The target is an N-acetyltransferase from Paenibacillaceae.

Target sequence: MILYKSDETPSLEEVIALYNKAGLRRPDDERRMNLMLKHANVKISAWHNGKLVGFLRAFTDYCFDCYLNDLAVDPEYQGRGIGKAMVAHLKEQLEKDTLVFLISAPESKPFYKKIGFSHFTDIEDTWRQMIE

Starting binder sequence: SSPAVDRFDDALTALEAIDVDDERVDAIVDRIVDEGDKLLAEVAATGDTRHLPAHGQRLVSLIRRYKAAGDVFAMPALAAVLGSIARTLHDAE

Here is the predicted structure of the unmutated complex.
Amino acid sequence: MILYKSDETPSLEEVIALYNKAGLRRPDDERRMNLMLKHANVKISAWHNGKLVGFLRAFTDYCFDCYLNDLAVDPEYQGRGIGKAMVAHLKEQLEKDTLVFLISAPESKPFYKKIGFSHFTDIEDTWRQMIE
Amino acid sequence: SSPAVDRFDDALTALEAIDVDDERVDAIVDRIVDEGDKLLAEVAATGDTRHLPAHGQRLVSLIRRYKAAGDVFAMPALAAVLGSIARTLHDAE
């Protein structure tokens, strides 16, 4: 059973381990990584048997714009809907008419399309979804 | 192109020309934000969104560069400008 949390931040060690597995490159600087975690105002984590298996990090005012900055899922846990569920938890926090936008890695394009994001045809790798 | 477009282009060019750890980054990012607000106000008045996709693409490149460097100050500001462009393009559709 996958447990989702939105009211606490995973440990720095857990986030670094997940990012390395998922291929998200961030600096090997503990102070900067702590600052990164502190300054994101939306953090959603997914857990299986006490192990961090997914993490979403976003910046938002909750009512106009939401930048989905990071979305990582442990490769061994992909295909189970964890990424979709974390995005659903994000969207539950947002008011109607909030624009969620993101810059995708090329390999992530099928995922965002599948969960309802539309590509900006005029801006490469940029996706959006208006909260209804 | 209009003066607002030119000023925004110049501000982006200035940031593109320097390293992510350059001491001038904060001032240039503030300039991008200020000129972006002026540009988007003009776009709201004229309806002319033709330059916004190219602006968005340059911001995407900058955001990726600052994100890869672990930046926590300039990157959110650049993302906010991209968000304003994205909303303007969305509303024009």

All structures and binding effects described here are computed predictions, not measurements.

## Design 1: R87K

Q: The starting binder is the first template. Its R87, on helix 4, forms a salt bridge with target D65, hydrogen-bonds to the backbone of F64 and D97, and rests against L99. What does R87K do?

A: It is predicted to bind worse. Lysine keeps the backbone bonds and the L99 contact but loses the salt bridge. Arginine's broader charged group probably reaches these partners together more easily.

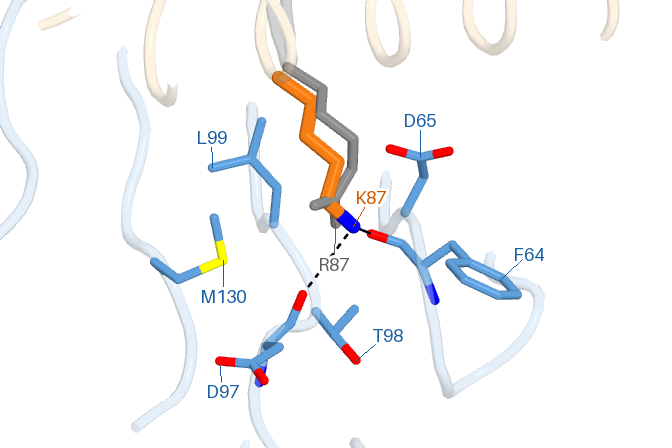
R87K near target F64, D65, D97 and L99, with the old side chain gray, the new one orange and target residues blue. In every panel, a dashed line is a polar contact in that particular model; the discussion ignores those that don't recur across predictions.

## Design 2: Q57R

Q: Binder Q57, on helix 3, lies against target E124 and hydrogen-bonds to its backbone. How does Q57R fare?

A: It scores level with the template and is not kept. Arginine leaves E124 to touch I123 and form a salt bridge with D122, apparently an even trade.

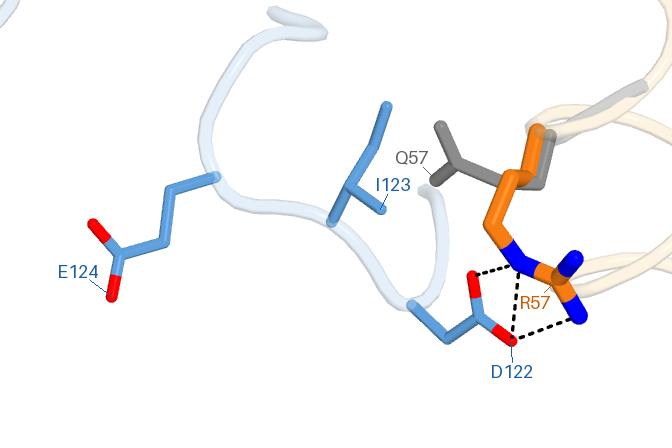
Q57R beside target D122, I123 and E124.

## Design 3: M75E

Q: Binder M75, on helix 4, leans on target F59. What follows from M75E?

A: The design comes out ahead in the prediction and becomes the template. Glutamate gives up F59 but sits against Y67 and hydrogen-bonds to both Y67 and N69, while binder A79 gains contact with target F101. These polar partners likely suit a carboxylate better than methionine.

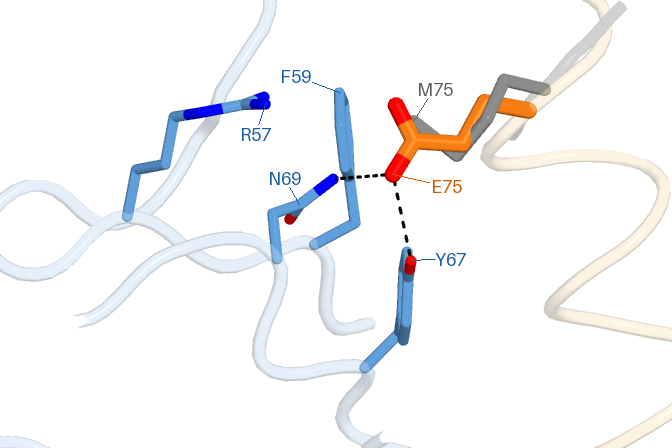
M75E among target R57, F59, Y67 and N69.

## Design 4: P76V

Q: The neighboring binder residue, P76, also touches target F59. Does P76V matter?

A: The prediction is essentially unchanged, and proline stays. Valine, similarly compact and nonpolar, meets F59 and reaches nothing new.

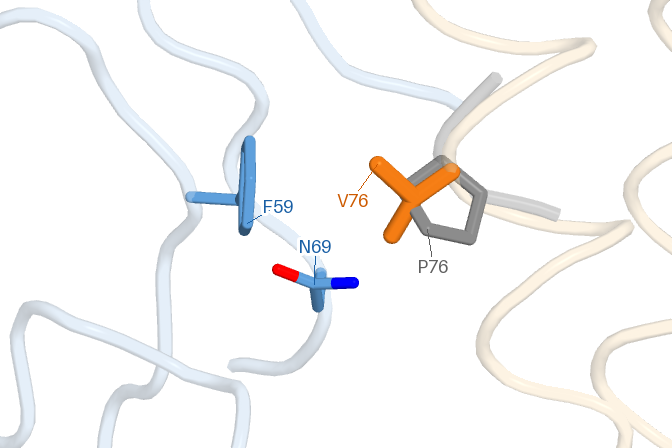
P76V near target F59 and N69.

## Design 5: A69H

Q: Binder A69, on helix 3, hydrogen-bonds through its backbone to target R32. What is the effect of A69H?

A: The edit is predicted to be tolerated but is not adopted. Histidine retains the backbone bond, lies against R32 and adds a side-chain hydrogen bond. The contacts do not explain why this brings no gain.

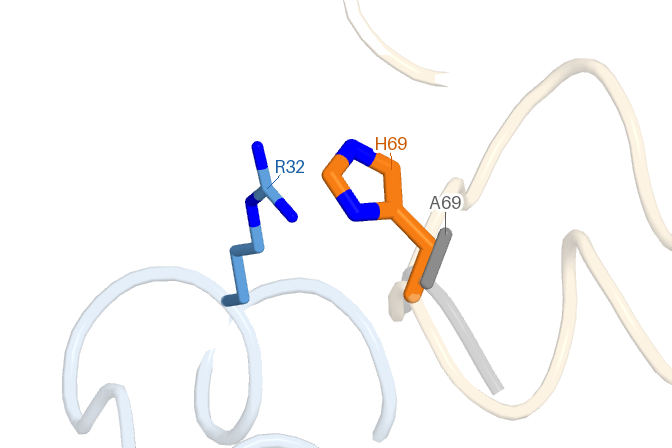
A69H beside target R32.

## Design 6: G56D

Q: Binder G56, on helix 3, only grazes target I123. How does G56D compare?

A: It scores about the same, so glycine remains. Aspartate contacts T121 and I123, but binder P53 loses target D122 and binder Q57 loses its hydrogen bond to E124. Gains and losses may cancel.

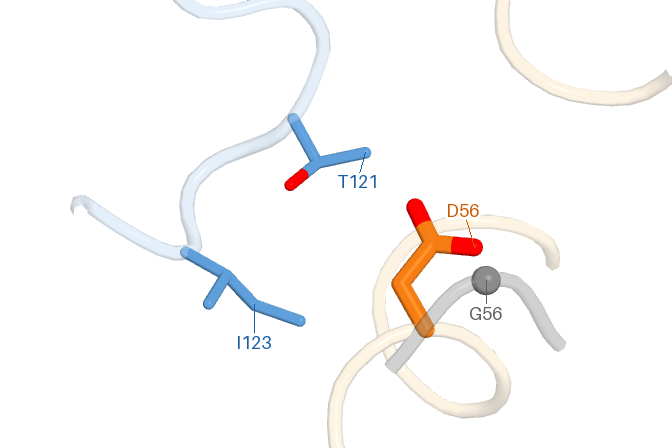
G56D near target T121 and I123.

## Design 7: L82K

Q: Binder L82, on helix 4, nestles against target F101 and I103. What happens with L82K?

A: The design scores far below the template. It cannot be placed reliably on the target, so its contacts are unknown. Burying a charge against this hydrophobic patch is probably costly.

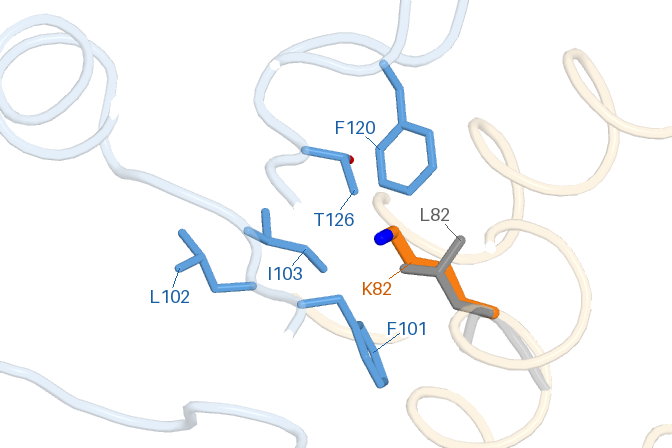
L82K laid onto the template's pose, near target F101, I103, F120 and T126.

## Design 8: E93I

Q: Binder E93, the final residue, forms a salt bridge with target R128. What does E93I change?

A: The predicted outcome hardly moves, and the edit is dropped. Isoleucine makes no lasting contact with the target, which suggests that this salt bridge at the chain's end contributes little.

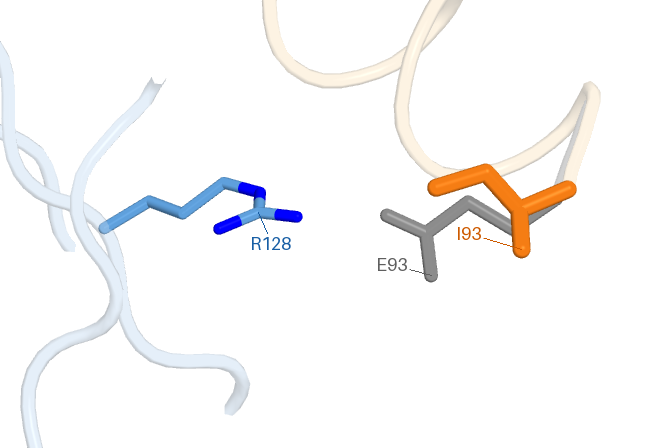
E93I near target R128.

## Design 9: A79I

Q: Binder A79, on helix 4, fits against target Y67 and F101. How does A79I fare?

A: It comes out behind in the prediction. Isoleucine touches Y67 but not F101, and binder E75 loses its hydrogen bond to Y67. The branched side chain may be too bulky for the space.

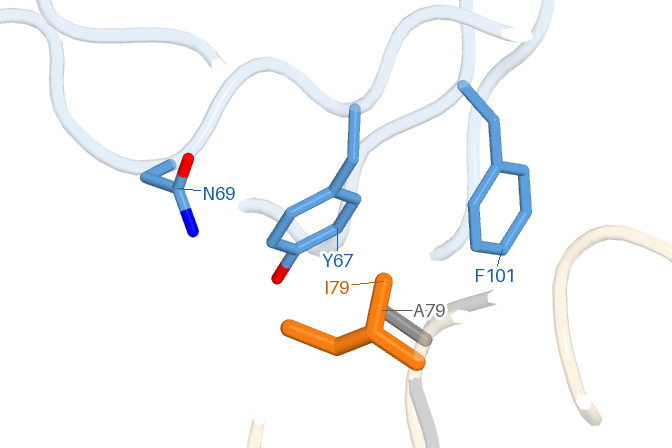
A79I among target Y67, N69 and F101.

## Design 10: P53K

Q: Binder P53, on helix 3, rests on target D122. What is predicted for P53K?

A: The design is predicted to bind worse. Lysine still touches D122 but forms no salt bridge with it. The contacts offer no clear cause, though proline's rigidity may help shape this part of the helix.

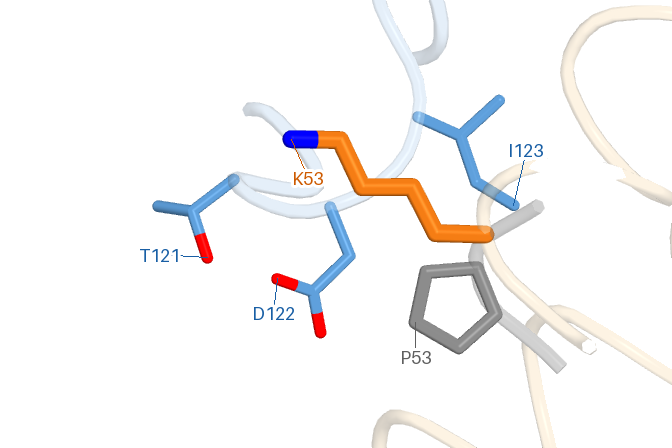
P53K beside target T121, D122 and I123.

## Design 11: L82N

Q: Binder L82 again starts in contact with target F101 and I103. What about the uncharged edit L82N?

A: It is predicted to be severely damaging. Asparagine holds no consistent contact with the target. Together with L82K, this suggests that the patch needs a hydrophobic partner, and that avoiding charge is not enough.

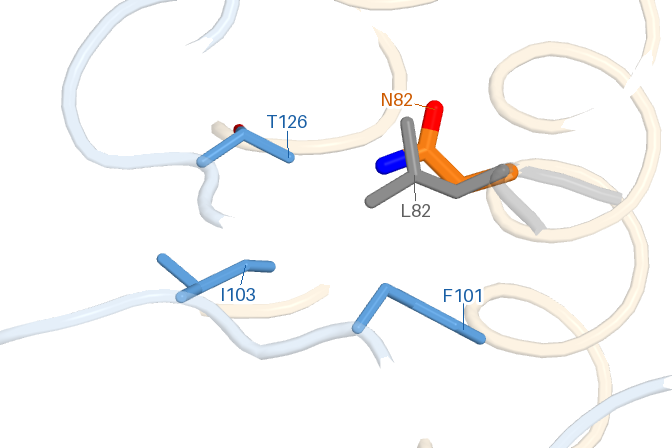
L82N near target F101, I103 and T126.

## Design 12: A86L

Q: Binder A86, on helix 4, touches target F120. What does A86L do?

A: It scores above the template and replaces it, with E75 carried along. Leucine keeps F120 and also reaches F101 and T126. It likely fills a largely nonpolar hollow that alanine leaves open.

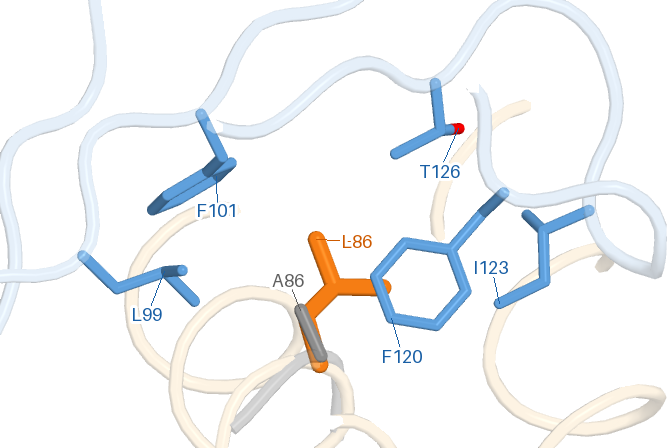
A86L among target L99, F101, F120 and T126.

## Design 13: G83E

Q: Binder G83, on helix 4, lightly brushes target D65, L99 and F101. How does G83E compare?

A: The edit is predicted to be damaging. Glutamate presses against those same residues, bringing its negative charge close to that of D65, and binder K67 loses its salt bridge with target D70. Repulsion and crowding are both plausible causes.

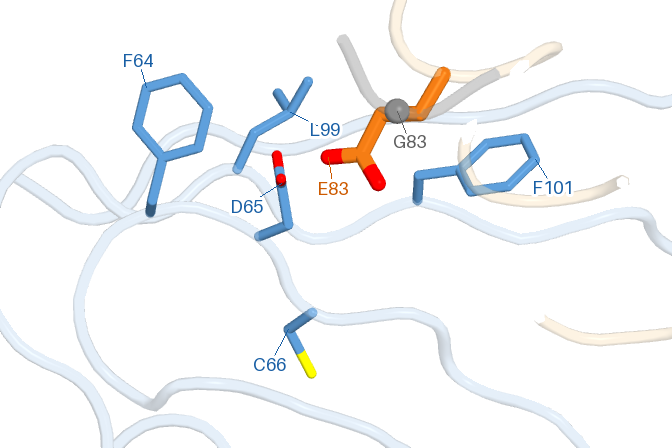
G83E near target D65, L99 and F101.

## Design 14: A79P

Q: Binder A79 still sits against target Y67 and F101. What follows from A79P?

A: The design is on a par with the template in the prediction, and alanine stays. Proline touches Y67 but not F101, and binder E75 loses its hold on Y67. Since A79I shows similar losses yet fares worse, size probably matters more here than those contacts do.

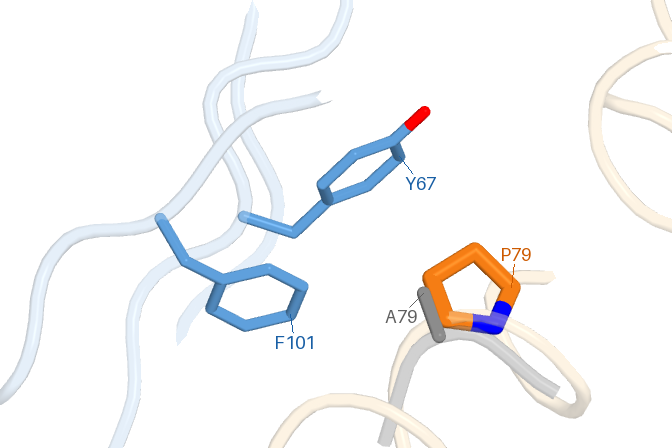
A79P beside target Y67 and F101.

## Design 15: P76L

Q: Binder P76 contacts target F59. What is the effect of P76L?

A: It is predicted to be advantageous, and L76 joins E75 and L86 in the template. Leucine spans F59 and Y67. Valine also removes the proline but brings no gain, so leucine's longer reach is the likely benefit.

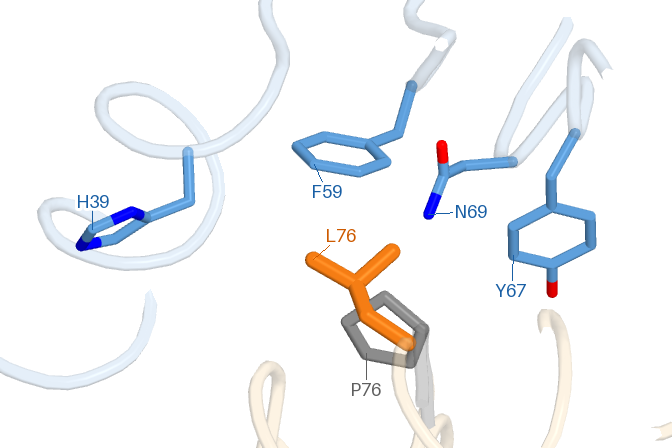
P76L among target H39, F59, Y67 and N69.

## Design 16: E75D

Q: Binder E75 lies against target Y67 and hydrogen-bonds to Y67 and N69. Does E75D alter the prediction?

A: It scores even with the template, which keeps glutamate. Aspartate makes the same contacts, so the carboxylate seems to count for more than the length of the side chain.

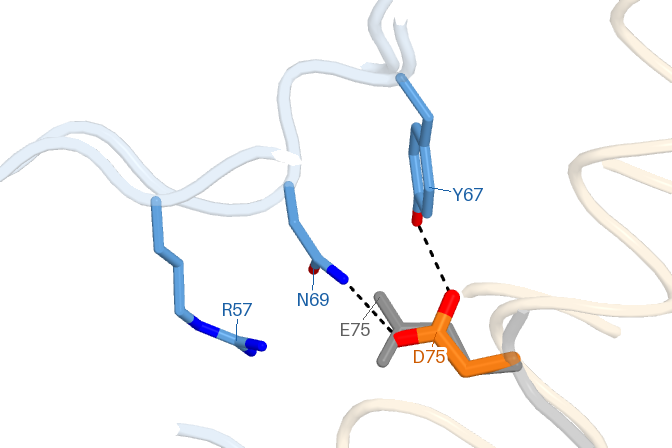
E75D near target R57, Y67 and N69.

## Design 17: G56Y

Q: Binder G56 makes only glancing contact with target I123. How does G56Y fare?

A: It is predicted to bind much worse. Tyrosine lies against I123 and T126, while binder P53 and Q57 lose their contacts with target D122 and E124, respectively. Aspartate is tolerated despite some of the same losses, so the large ring may wedge helix 3 out of its preferred position.

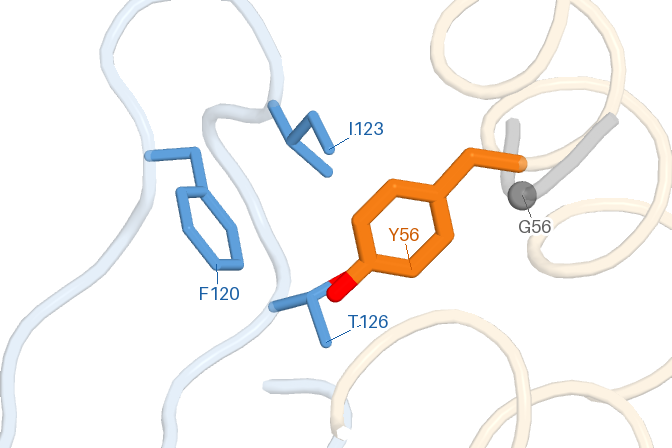
G56Y near target F120, I123 and T126.

## Design 18: R87A

Q: Binder R87 pairs with target D65, hydrogen-bonds to the backbone of F64 and D97, and touches F64 and L99. What happens with R87A?

A: The design scores below the template. Alanine just skims L99 and loses all the polar contacts. Both replacements for arginine lack the D65 salt bridge, which points to that pairing as important.

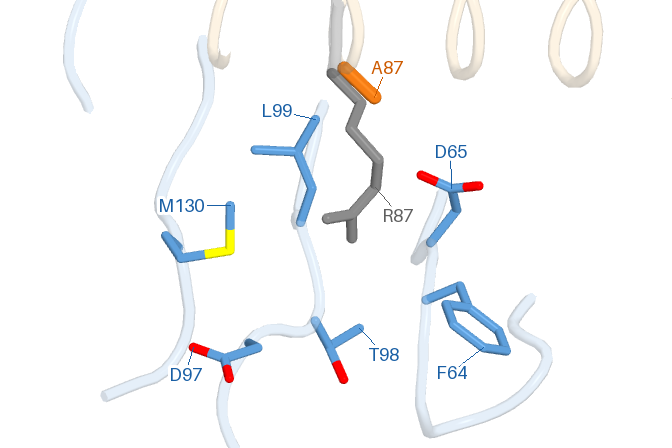
R87A near target F64, D65, D97 and L99.

## Design 19: K67E

Q: Binder K67, on helix 3, forms a salt bridge with target D70 and a hydrogen bond to the backbone of N69. What does K67E do?

A: It comes out behind in the prediction. Glutamate finds a salt bridge with target R26, but loses the N69 bond and sits near the negative D70. The new pairing apparently cannot make up for these costs.

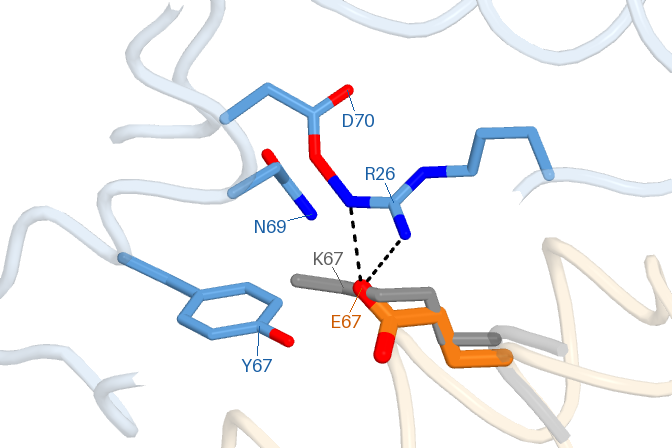
K67E among target R26, Y67, N69 and D70.

## The final design

The best design overall is design 15, which carries M75E, P76L and A86L, all on helix 4. It is predicted to bind far better than the starting binder, and its interface is modelled with confidence.

Final binder sequence: SSPAVDRFDDALTALEAIDVDDERVDAIVDRIVDEGDKLLAEVAATGDTRHLPAHGQRLVSLIRRYKAAGDVFAELALAAVLGSILRTLHDAE

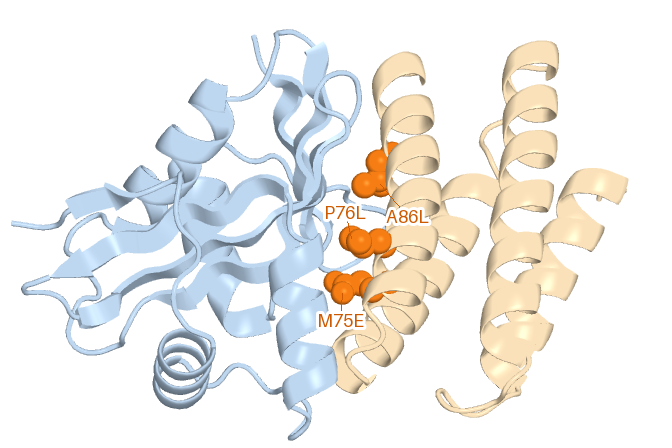
The final complex, with the target pale blue, the binder pale orange and the side chains that differ from the start as orange spheres.

## What this target wants

The predictions favor a hydrophobic face on binder helix 4, laid across the target's strands. Leucine at 82 covers target F101 and I103, leucine at 86 reaches F101, F120 and T126, and leucine at 76 spans F59 and Y67. Binder V60 and I63 also meet target I103, and V72 meets L35 and M36, though these positions are untested.

Around that face, the predictions favor well-matched polar groups: an acidic side chain at binder 75 for target Y67 and N69, arginine at 87 for D65 and the nearby backbone, and lysine at 67 for D70. Binder R64 pairs with target D125 but is also untested. Proline is preferred over lysine at 53, while 57, 69 and 93 accept the substitutions tried without gain.

The predictions argue most strongly against a polar or charged residue at binder 82 and a large ring at 56. They also disfavor bulk at 79 and glutamate at 67 or 83, where it approaches acidic target residues.